# Minibinder swaps against ribosomal protein bL25

The target is large ribosomal subunit protein bL25 from Actinomycetota.

Target sequence: MDVTLTANVGRTTGSRPSNRLRDEGQIPGVLYGLGGDAITLAVDRRELRQALTTDAGLNAIITLDVDGSDELCIVRELQRHPIRNDVVHVDFIRVDPNAEILVEVPLVLEGEAKQVLAEQGVVDQVHYTLSVYAKPSAIPNELVIDVSEMAVGDTITVADLTLPSGARTEAEPDEVLVTASVTRAALEEEGEEAAEGEEGAEGEAAEGGDAEDAGGEAAEASDES

Starting binder: MNRREREYIARVMQELRREILRRFPSAAGRGLRYNNMALENPETGRREYRYSITYLDRDGEPLYFLILLDEPSSIREFERRYREMREEIFRILR

Modelled complex:
Amino acid sequence: MDVTLTANVGRTTGSRPSNRLRDEGQIPGVLYGLGGDAITLAVDRRELRQALTTDAGLNAIITLDVDGSDELCIVRELQRHPIRNDVVHVDFIRVDPNAEILVEVPLVLEGEAKQVLAEQGVVDQVHYTLSVYAKPSAIPNELVIDVSEMAVGDTITVADLTLPSGARTEAEPDEVLVTASVTRAALEEEGEEAAEGEEGAEGEAAEGGDAEDAGGEAAEASDES
Amino acid sequence: MNRREREYIARVMQELRREILRRFPSAAGRGLRYNNMALENPETGRREYRYSITYLDRDGEPLYFLILLDEPSSIREFERRYREMREEIFRILR
Repeated sequence: MDVTLTANVGRTTGSRPSNRLRDEGQIPGVLYGLGGDAITLAVDRRELRQALTTDAGLNAIITLDVDGSDELCIVRELQRHPIRNDVVHVDFIRVDPNAEILVEVPLVLEGEAKQVLAEQGVVDQVHYTLSVYAKPSAIPNELVIDVSEMAVGDTITVADLTLPSGARTEAEPDEVLVTASVTRAALEEEGEEAAEGEEGAEGEAAEGGDAEDAGGEAAEASDES
Repeated sequence: MNRREREYIARVMQELRREILRRFPSAAGRGLRYNNMALENPETGRREYRYSITYLDRDGEPLYFLILLDEPSSIREFERRYREMREEIFRILR
């Protein structure tokens, strides 16, 4: 899981030296933070691409090798060429490898809640992130919530999550993250049999989904709220 | 930003990812990712909220879009940057 990048130090600055670096497949940059000296550097374009082409994306924690000394950092800023869109400059900010940091980690629903769909229900996502404490090496990129075994009336709480090793949360264990309930369309169907003009379910059970979401109507209805 | 506002942003960014895939299904094979992180800036002690979209262009080159909001920040500032980012993403994908 190490994301490692080699930095070349001692580059000259200015427009001409920086363009020469880019022609040679290097991206000029700077490393700063934690009260340390700012270091002017260059990194290989391909290596930077590999470091940032992970599930963490731009939030990847990078081990930057600066003259044989490892610096733990994160990309603070990228500058792209306005027409070519390739990276022309990168800022790295140092992070303390031994300090727990507070991160908000996305909650991603997975699975098809077949029983909920059979009961004309919908899976509603109540929270989209969870705050966790972790050292940089232990930061999860996402937390997956499997909804495939939910039935109408079920909830998934913080206590139901399995946090990866090294991550902890101070969220209340009984805090609800996902619910399964009856759709407005299902309630409207019942009201129409009663022959009234109840407006609360006027097709606002909007859904739509990608091909991956056989229950995507349920998920998109949750997202539209 | 309070928790409700951060949850709104997370939902909006996840919806953007789904919208991109719906309109440009080929983006699924181009490494489309949404990442969300809120962490304390070690120099300032202030929380930074980092919302990013990354994917590979037609030539396999990674494109990176980042909204970085320092505390204090506002939902209005997010929405302004979000609109600009969304327009740029769909312009490039076109």

All structures and binding effects here are model predictions, so experiments might show something different.

## 1. L63W

Binder L63, on strand 3, rests against target N85. Swapping it for tryptophan is predicted to be a neutral change. The indole meets the same N85 and finds no further partner, which may be why the extra bulk adds nothing. The starting binder remains the running best.

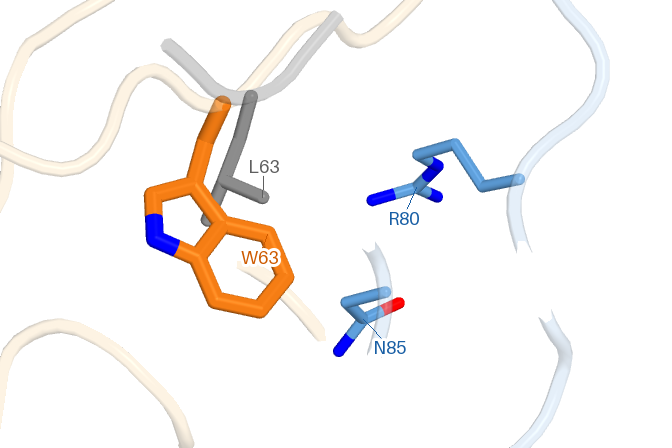
L63W beside target R80 and N85, with the old side chain in gray, the new one in orange and target residues in blue. Each close-up shows one of several predicted models, with close polar atoms joined by dashes; the text follows the consensus of the predictions, so the two can differ.

## 2. E7D

Binder E7, on helix 1, lies against target H127 and hydrogen-bonds to the side chains of H127 and T129 and the backbone of Y128 and T129. Put simply, E7D is predicted to make this binder stick to the target more tightly.

Aspartate gives up the bond to the T129 side chain, keeps the others and adds close contact with Y128. Binder R3 also gains contact with target H127 and a hydrogen bond to the T129 backbone. The shorter acid probably lets the helix settle closer to this stretch. E7D is carried forward.

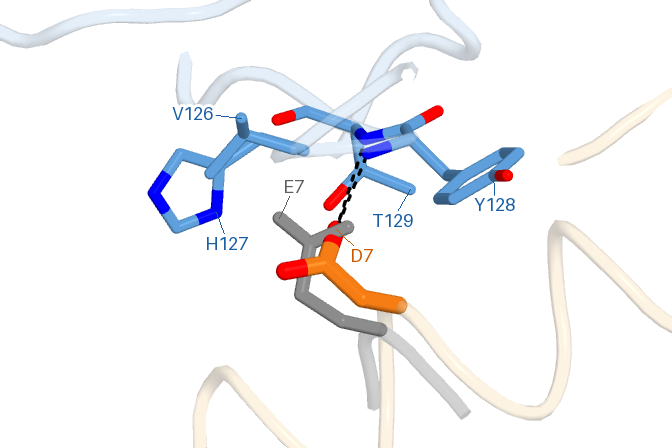
E7D with target V126, H127, Y128 and T129.

## 3. R6N

Binder R6, on helix 1, leans on target E104 and forms a salt bridge with it. With R6N, computed binding comes out weaker than for the running best. Asparagine still touches E104 but has no charge to pair with it, so the lost salt bridge is the likely cost. R6 stays.

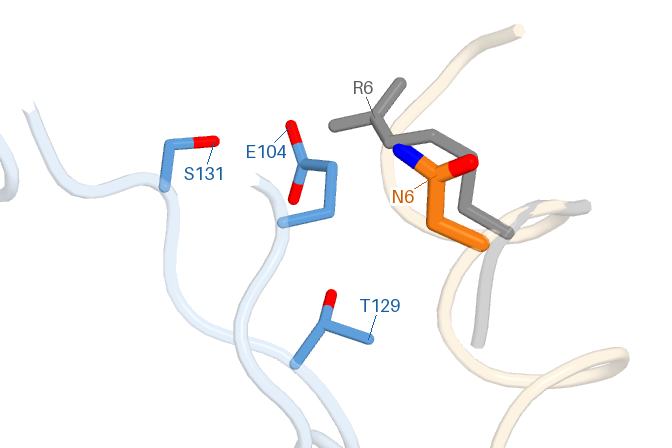
R6N near target E104, T129 and S131.

## 4. R47Y

Binder R47, on strand 2, touches target L102 and forms a salt bridge with E104. R47Y vs. the running best: predicted to be about equivalent.

Tyrosine keeps the L102 contact without the salt bridge. Elsewhere, binder N35 gains contact with target N59, while binder P42 leaves target I93. Covering the leucine may matter more here than charge. The swap is not kept.

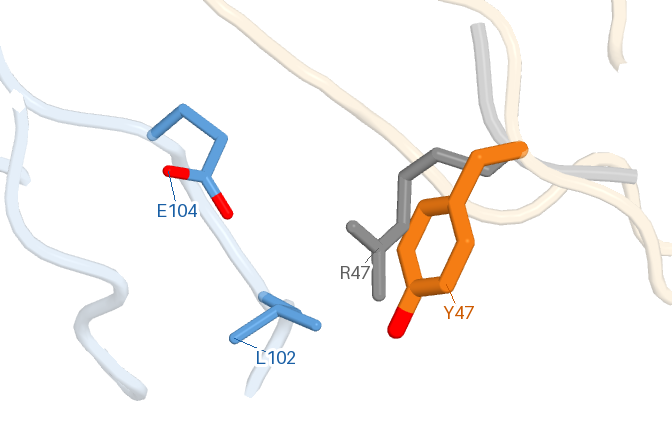
R47Y alongside target L102 and E104.

## 5. L68T

Binder L68, on strand 3, sits against target R76. So, the L68T variant versus the running best: they are expected to bind about the same. The smaller, more polar threonine has no lasting contact with the target, suggesting that the R76 contact contributes little in this design. L68 is retained.

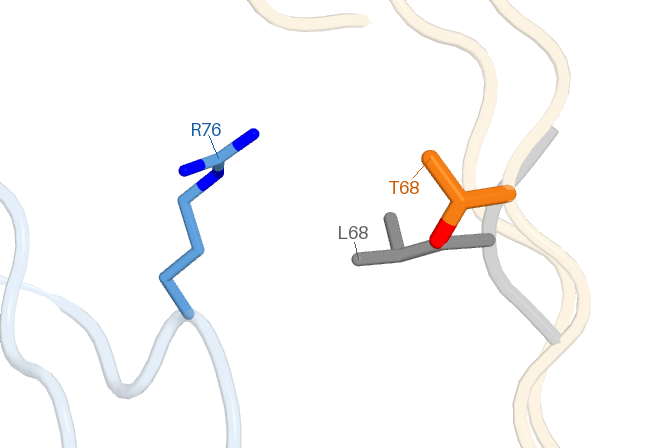
L68T and target R76.

## 6. F65Y

Binder F65, on strand 3, lies against target R80. The prediction for F65Y is probably a neutral change. Tyrosine keeps that contact, and binder L39 picks up target I74. The added hydroxyl finds no hydrogen-bond partner on the target, so either ring seems to serve. The running best is unchanged.

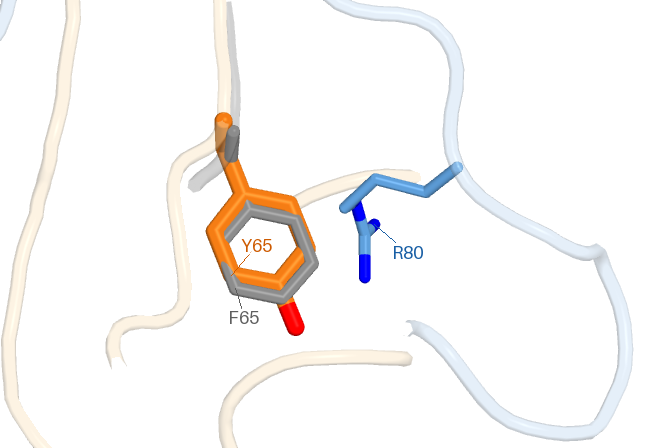
F65Y next to target R80.

## 7. M37I

Binder M37, on strand 1, nestles against target N59 and V103. Put simply, M37I leaves the modelled binder sticking to the target much as before.

Isoleucine reaches the same residues, while binder N35 and Y49 gain contact with target N59 and E104, respectively. A branched hydrophobic side chain apparently fills the spot about as well as a flexible one. The swap is not carried forward.

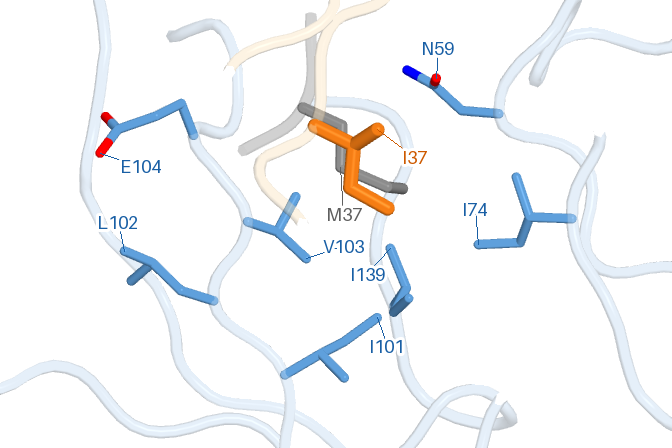
M37I among target N59, I74, I101, V103 and their neighbors.

## 8. N35Q

Binder N35, on strand 1, touches target A56 and hydrogen-bonds to the backbone of D55 and A56. With N35Q, predicted binding comes out far stronger than for the running best.

Glutamine bonds to the backbone of A56 and L58 and lies across G57. Binder R50 also gains contact with target L58. Meanwhile, binder R33 loses its salt bridge to target D55, and binder Q14 its bond to the backbone of target L107. The extra methylene likely carries the amide to a better fit farther along the target loop. N35Q joins E7D in the running best.

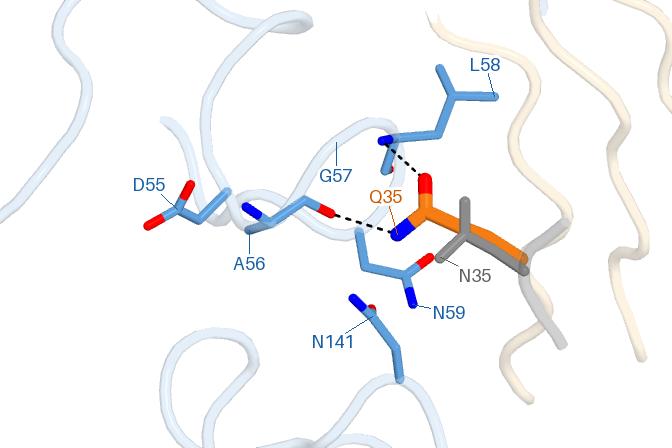
N35Q with the target loop from D55 to N59, and N141.

## 9. N36G

Binder N36, on strand 1, hydrogen-bonds through its own backbone to target N59. It also touches target E104 and bonds to that residue's backbone. N36G vs. the running best: weaker in the prediction.

Glycine only grazes target V103 and E104, and the hydrogen bonds disappear. Removing the side chain probably costs an anchor and makes the strand more flexible. N36 stays.

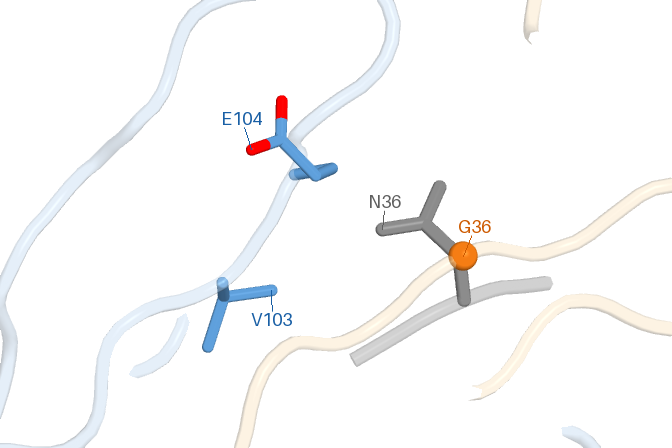
N36G beside target V103 and E104.

## 10. L63R

Binder L63 still rests on target N85 from strand 3. So, the L63R variant versus the running best: the variant is predicted to bind more weakly.

Arginine keeps the contact and adds hydrogen bonds to the backbone of target R84 and N85, so contacts alone do not explain the result. Since bulky tryptophan is tolerated in design 1, the cost may come from placing a positive charge near R84 or from stripping water off that charge. L63 is retained.

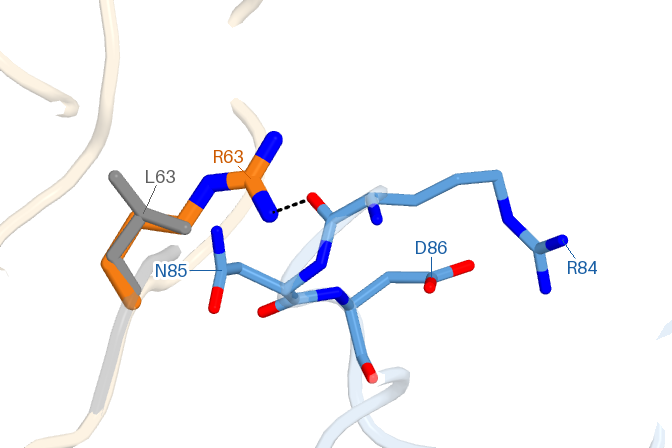
L63R with target R84, N85 and D86.

## 11. Y64F

Binder Y64, on strand 3, sits among target L52, L58, L78 and V87, and its backbone hydrogen-bonds to target R80. By the prediction, Y64F is probably a worse binder.

Phenylalanine preserves all of these interactions. Binder R3 even gains a hydrogen bond to target H127, and binder P62 a contact with target T53. The hydroxyl seems to matter, but the contacts do not show why. Y64 stays.

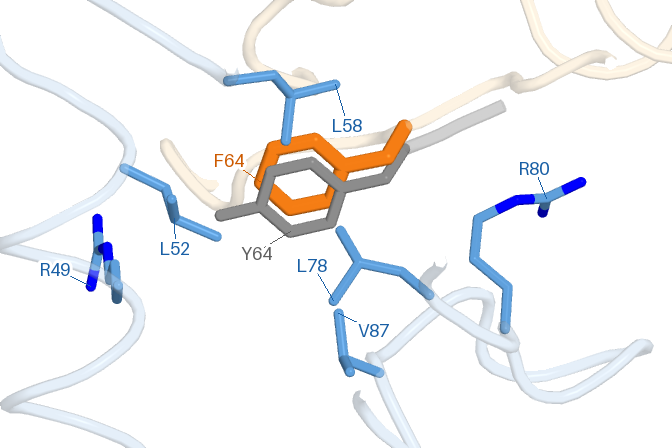
Y64F among target R49, L52, L58, L78, R80 and V87.

## 12. Q14E

Binder Q14, on helix 1, leans against target P106. Put simply, Q14E is expected to make this binder stick far less tightly.

Glutamate makes no persistent target contact, and binder D7 loses its bond to the backbone of target T129, although binder L39 gains target I74. The two side chains have nearly the same shape, which points to charge. A carboxylate may prefer water to the nonpolar proline and so unsettle the helix. The swap is dropped.

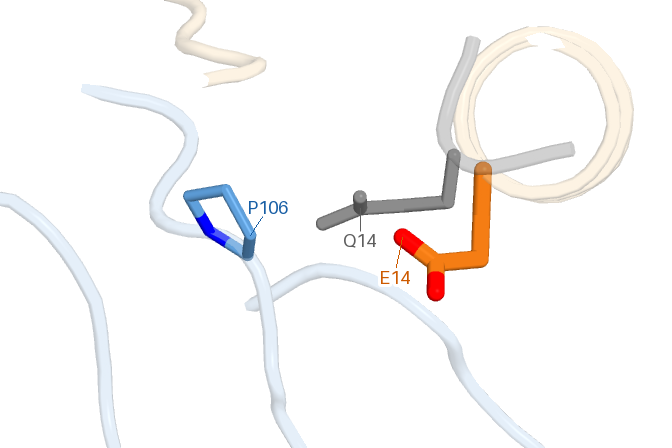
Q14E and target P106.

## 13. M37I

With N35Q now in place, binder M37 on strand 1 touches target N59, I74 and I101. With M37I, computed binding comes out about equal to the running best.

Isoleucine keeps N59 and I101 but misses I74. New hydrogen bonds link binder R3 to target H127, binder Q14 to the backbone of target Y128, and binder Q35 to target N141. As in design 7, either hydrophobic residue appears adequate. M37 remains.

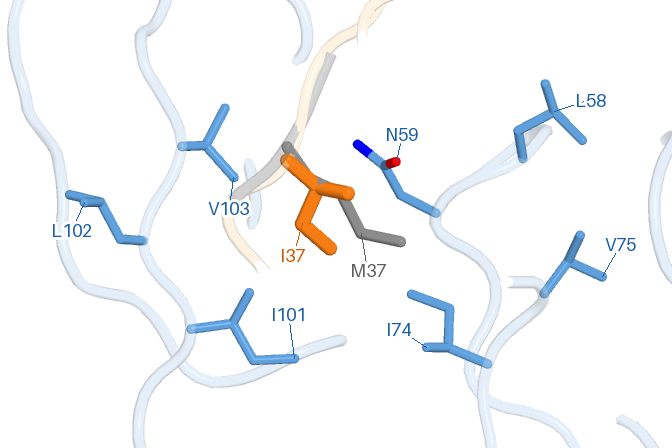
M37I with target residues including N59, I74, I101 and V103.

## 14. R33Y

Binder R33, on strand 1, hydrogen-bonds to the backbone of target T54 and D55. R33Y vs. the running best: predicted to be weaker.

Tyrosine merely rests on D55. Binder Q35 also lets go of target A56, G57 and L58, bonding instead to N59 and the P140 backbone, while binder N36 gains a backbone-to-backbone bond with target E104. Arginine probably helps hold the loop where Q35 fits best. R33 is kept.

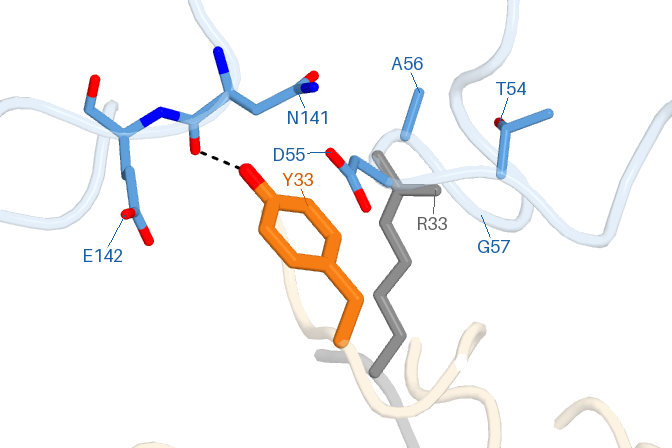
R33Y near target T54 to G57, N141 and E142.

## 15. R3P

Binder R3, early in helix 1, touches target H127, bonds to the T129 backbone and forms a salt bridge with E175. So, the R3P variant versus the running best: the variant binds more weakly in the model.

Proline keeps no steady hold on the target. Binder R6 loses its close packing with target E104, and binder D7 its bond to the T129 backbone, though binder R33 gains contact with target D55. The long, charged arginine likely tethers this end of the helix, which proline cannot do. R3 stays.

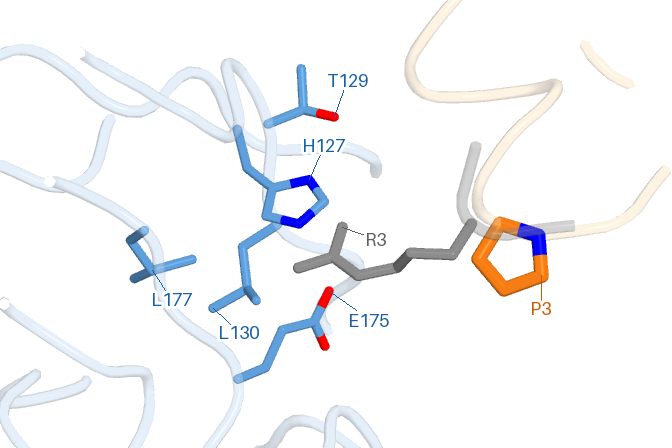
R3P with target H127, T129, L130, E175 and L177.

## 16. L68I

Binder L68, on strand 3, now lies against target E77. The prediction marks L68I as probably a far worse binder.

Isoleucine still touches E77, but other contacts shift. Binder Q35 leaves target G57, binder N36 loses its backbone bond to target N59, and binder R50 stops leaning on target L58. Binder R33, L39 and R50 gain interactions with target D55, I74 and the R76 backbone, respectively.

Branching near the backbone may shift the sheet against the G57–N59 loop. However, similarly branched threonine is tolerated in design 5, before N35Q, so any such effect would depend on the side chain or its surroundings. L68 is retained.

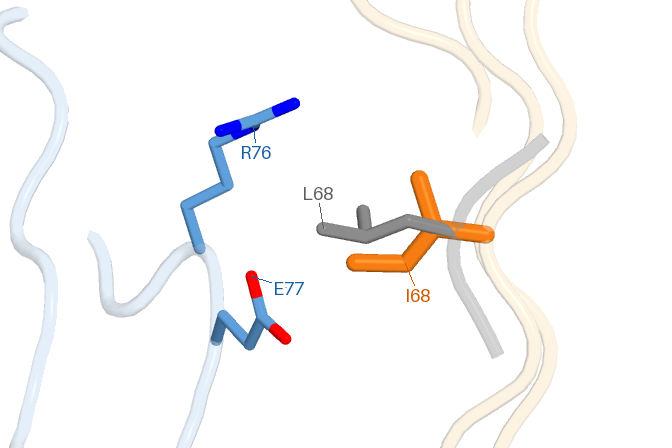
L68I beside target R76 and E77.

## 17. R6L

Binder R6, on helix 1, still touches target E104 and pairs with its charge. Put simply, R6L is predicted to make this binder stick less tightly. Leucine keeps the contact but not the salt bridge. Polar asparagine and nonpolar leucine fare alike, suggesting that the positive charge is what counts. The swap is not kept.

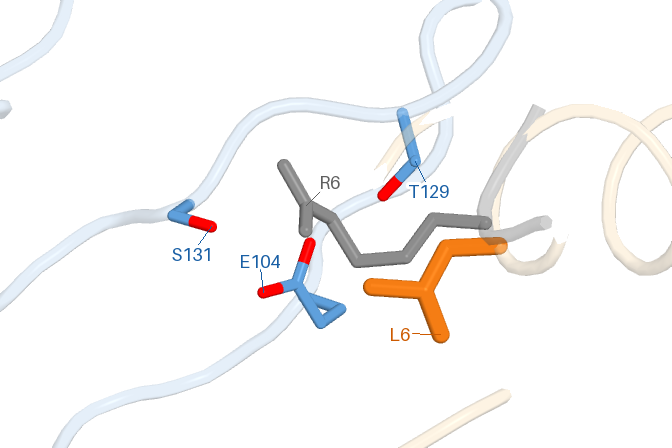
R6L near target E104, T129 and S131.

## The overall best design

The best design is E7D/N35Q. It is predicted to bind far better than the starting binder, and its interface is modelled with confidence.

Final sequence: MNRRERDYIARVMQELRREILRRFPSAAGRGLRYQNMALENPETGRREYRYSITYLDRDGEPLYFLILLDEPSSIREFERRYREMREEIFRILR

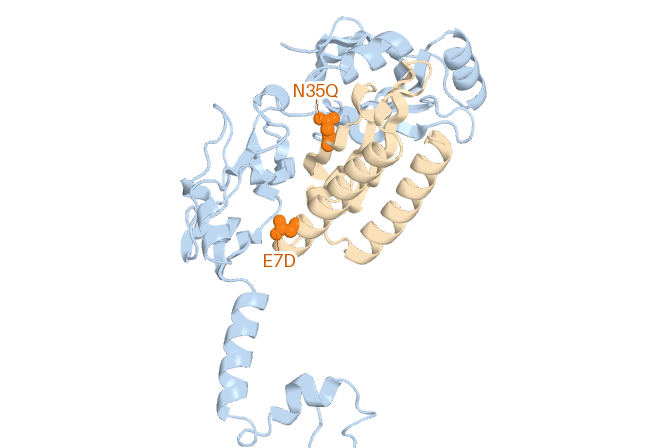
The whole final complex, with the target in pale blue, the binder in pale orange and the E7D/N35Q side chains as orange spheres.

## What this target wants from a binder

On binder helix 1, the predictions favor a short acid at position 7 against target H127–T129. They also favor arginines at 3 and 6 to pair with target E175 and E104, and neutral glutamine at 14 beside target P106.

On binder strand 1, they favor side chains that hydrogen-bond to the target's backbone. Binder R33 and Q35 engage the target's T54–L58 loop, and binder N36 engages target E104. Position 37 accepts either methionine or isoleucine.

On binder strand 3, they favor tyrosine at 64 in the target's hydrophobic patch of L52, L58, L78 and V87, along with leucine at 68 and an uncharged residue at 63. Tryptophan at 63 and tyrosine at 65, or at 47 on strand 2, are tolerated without predicted gain.

The predictions argue most strongly against glutamate at binder position 14 and isoleucine at 68. They also disfavor proline at 3, losing the charge at 6, tyrosine at 33, glycine at 36, arginine at 63 and removing the hydroxyl at 64.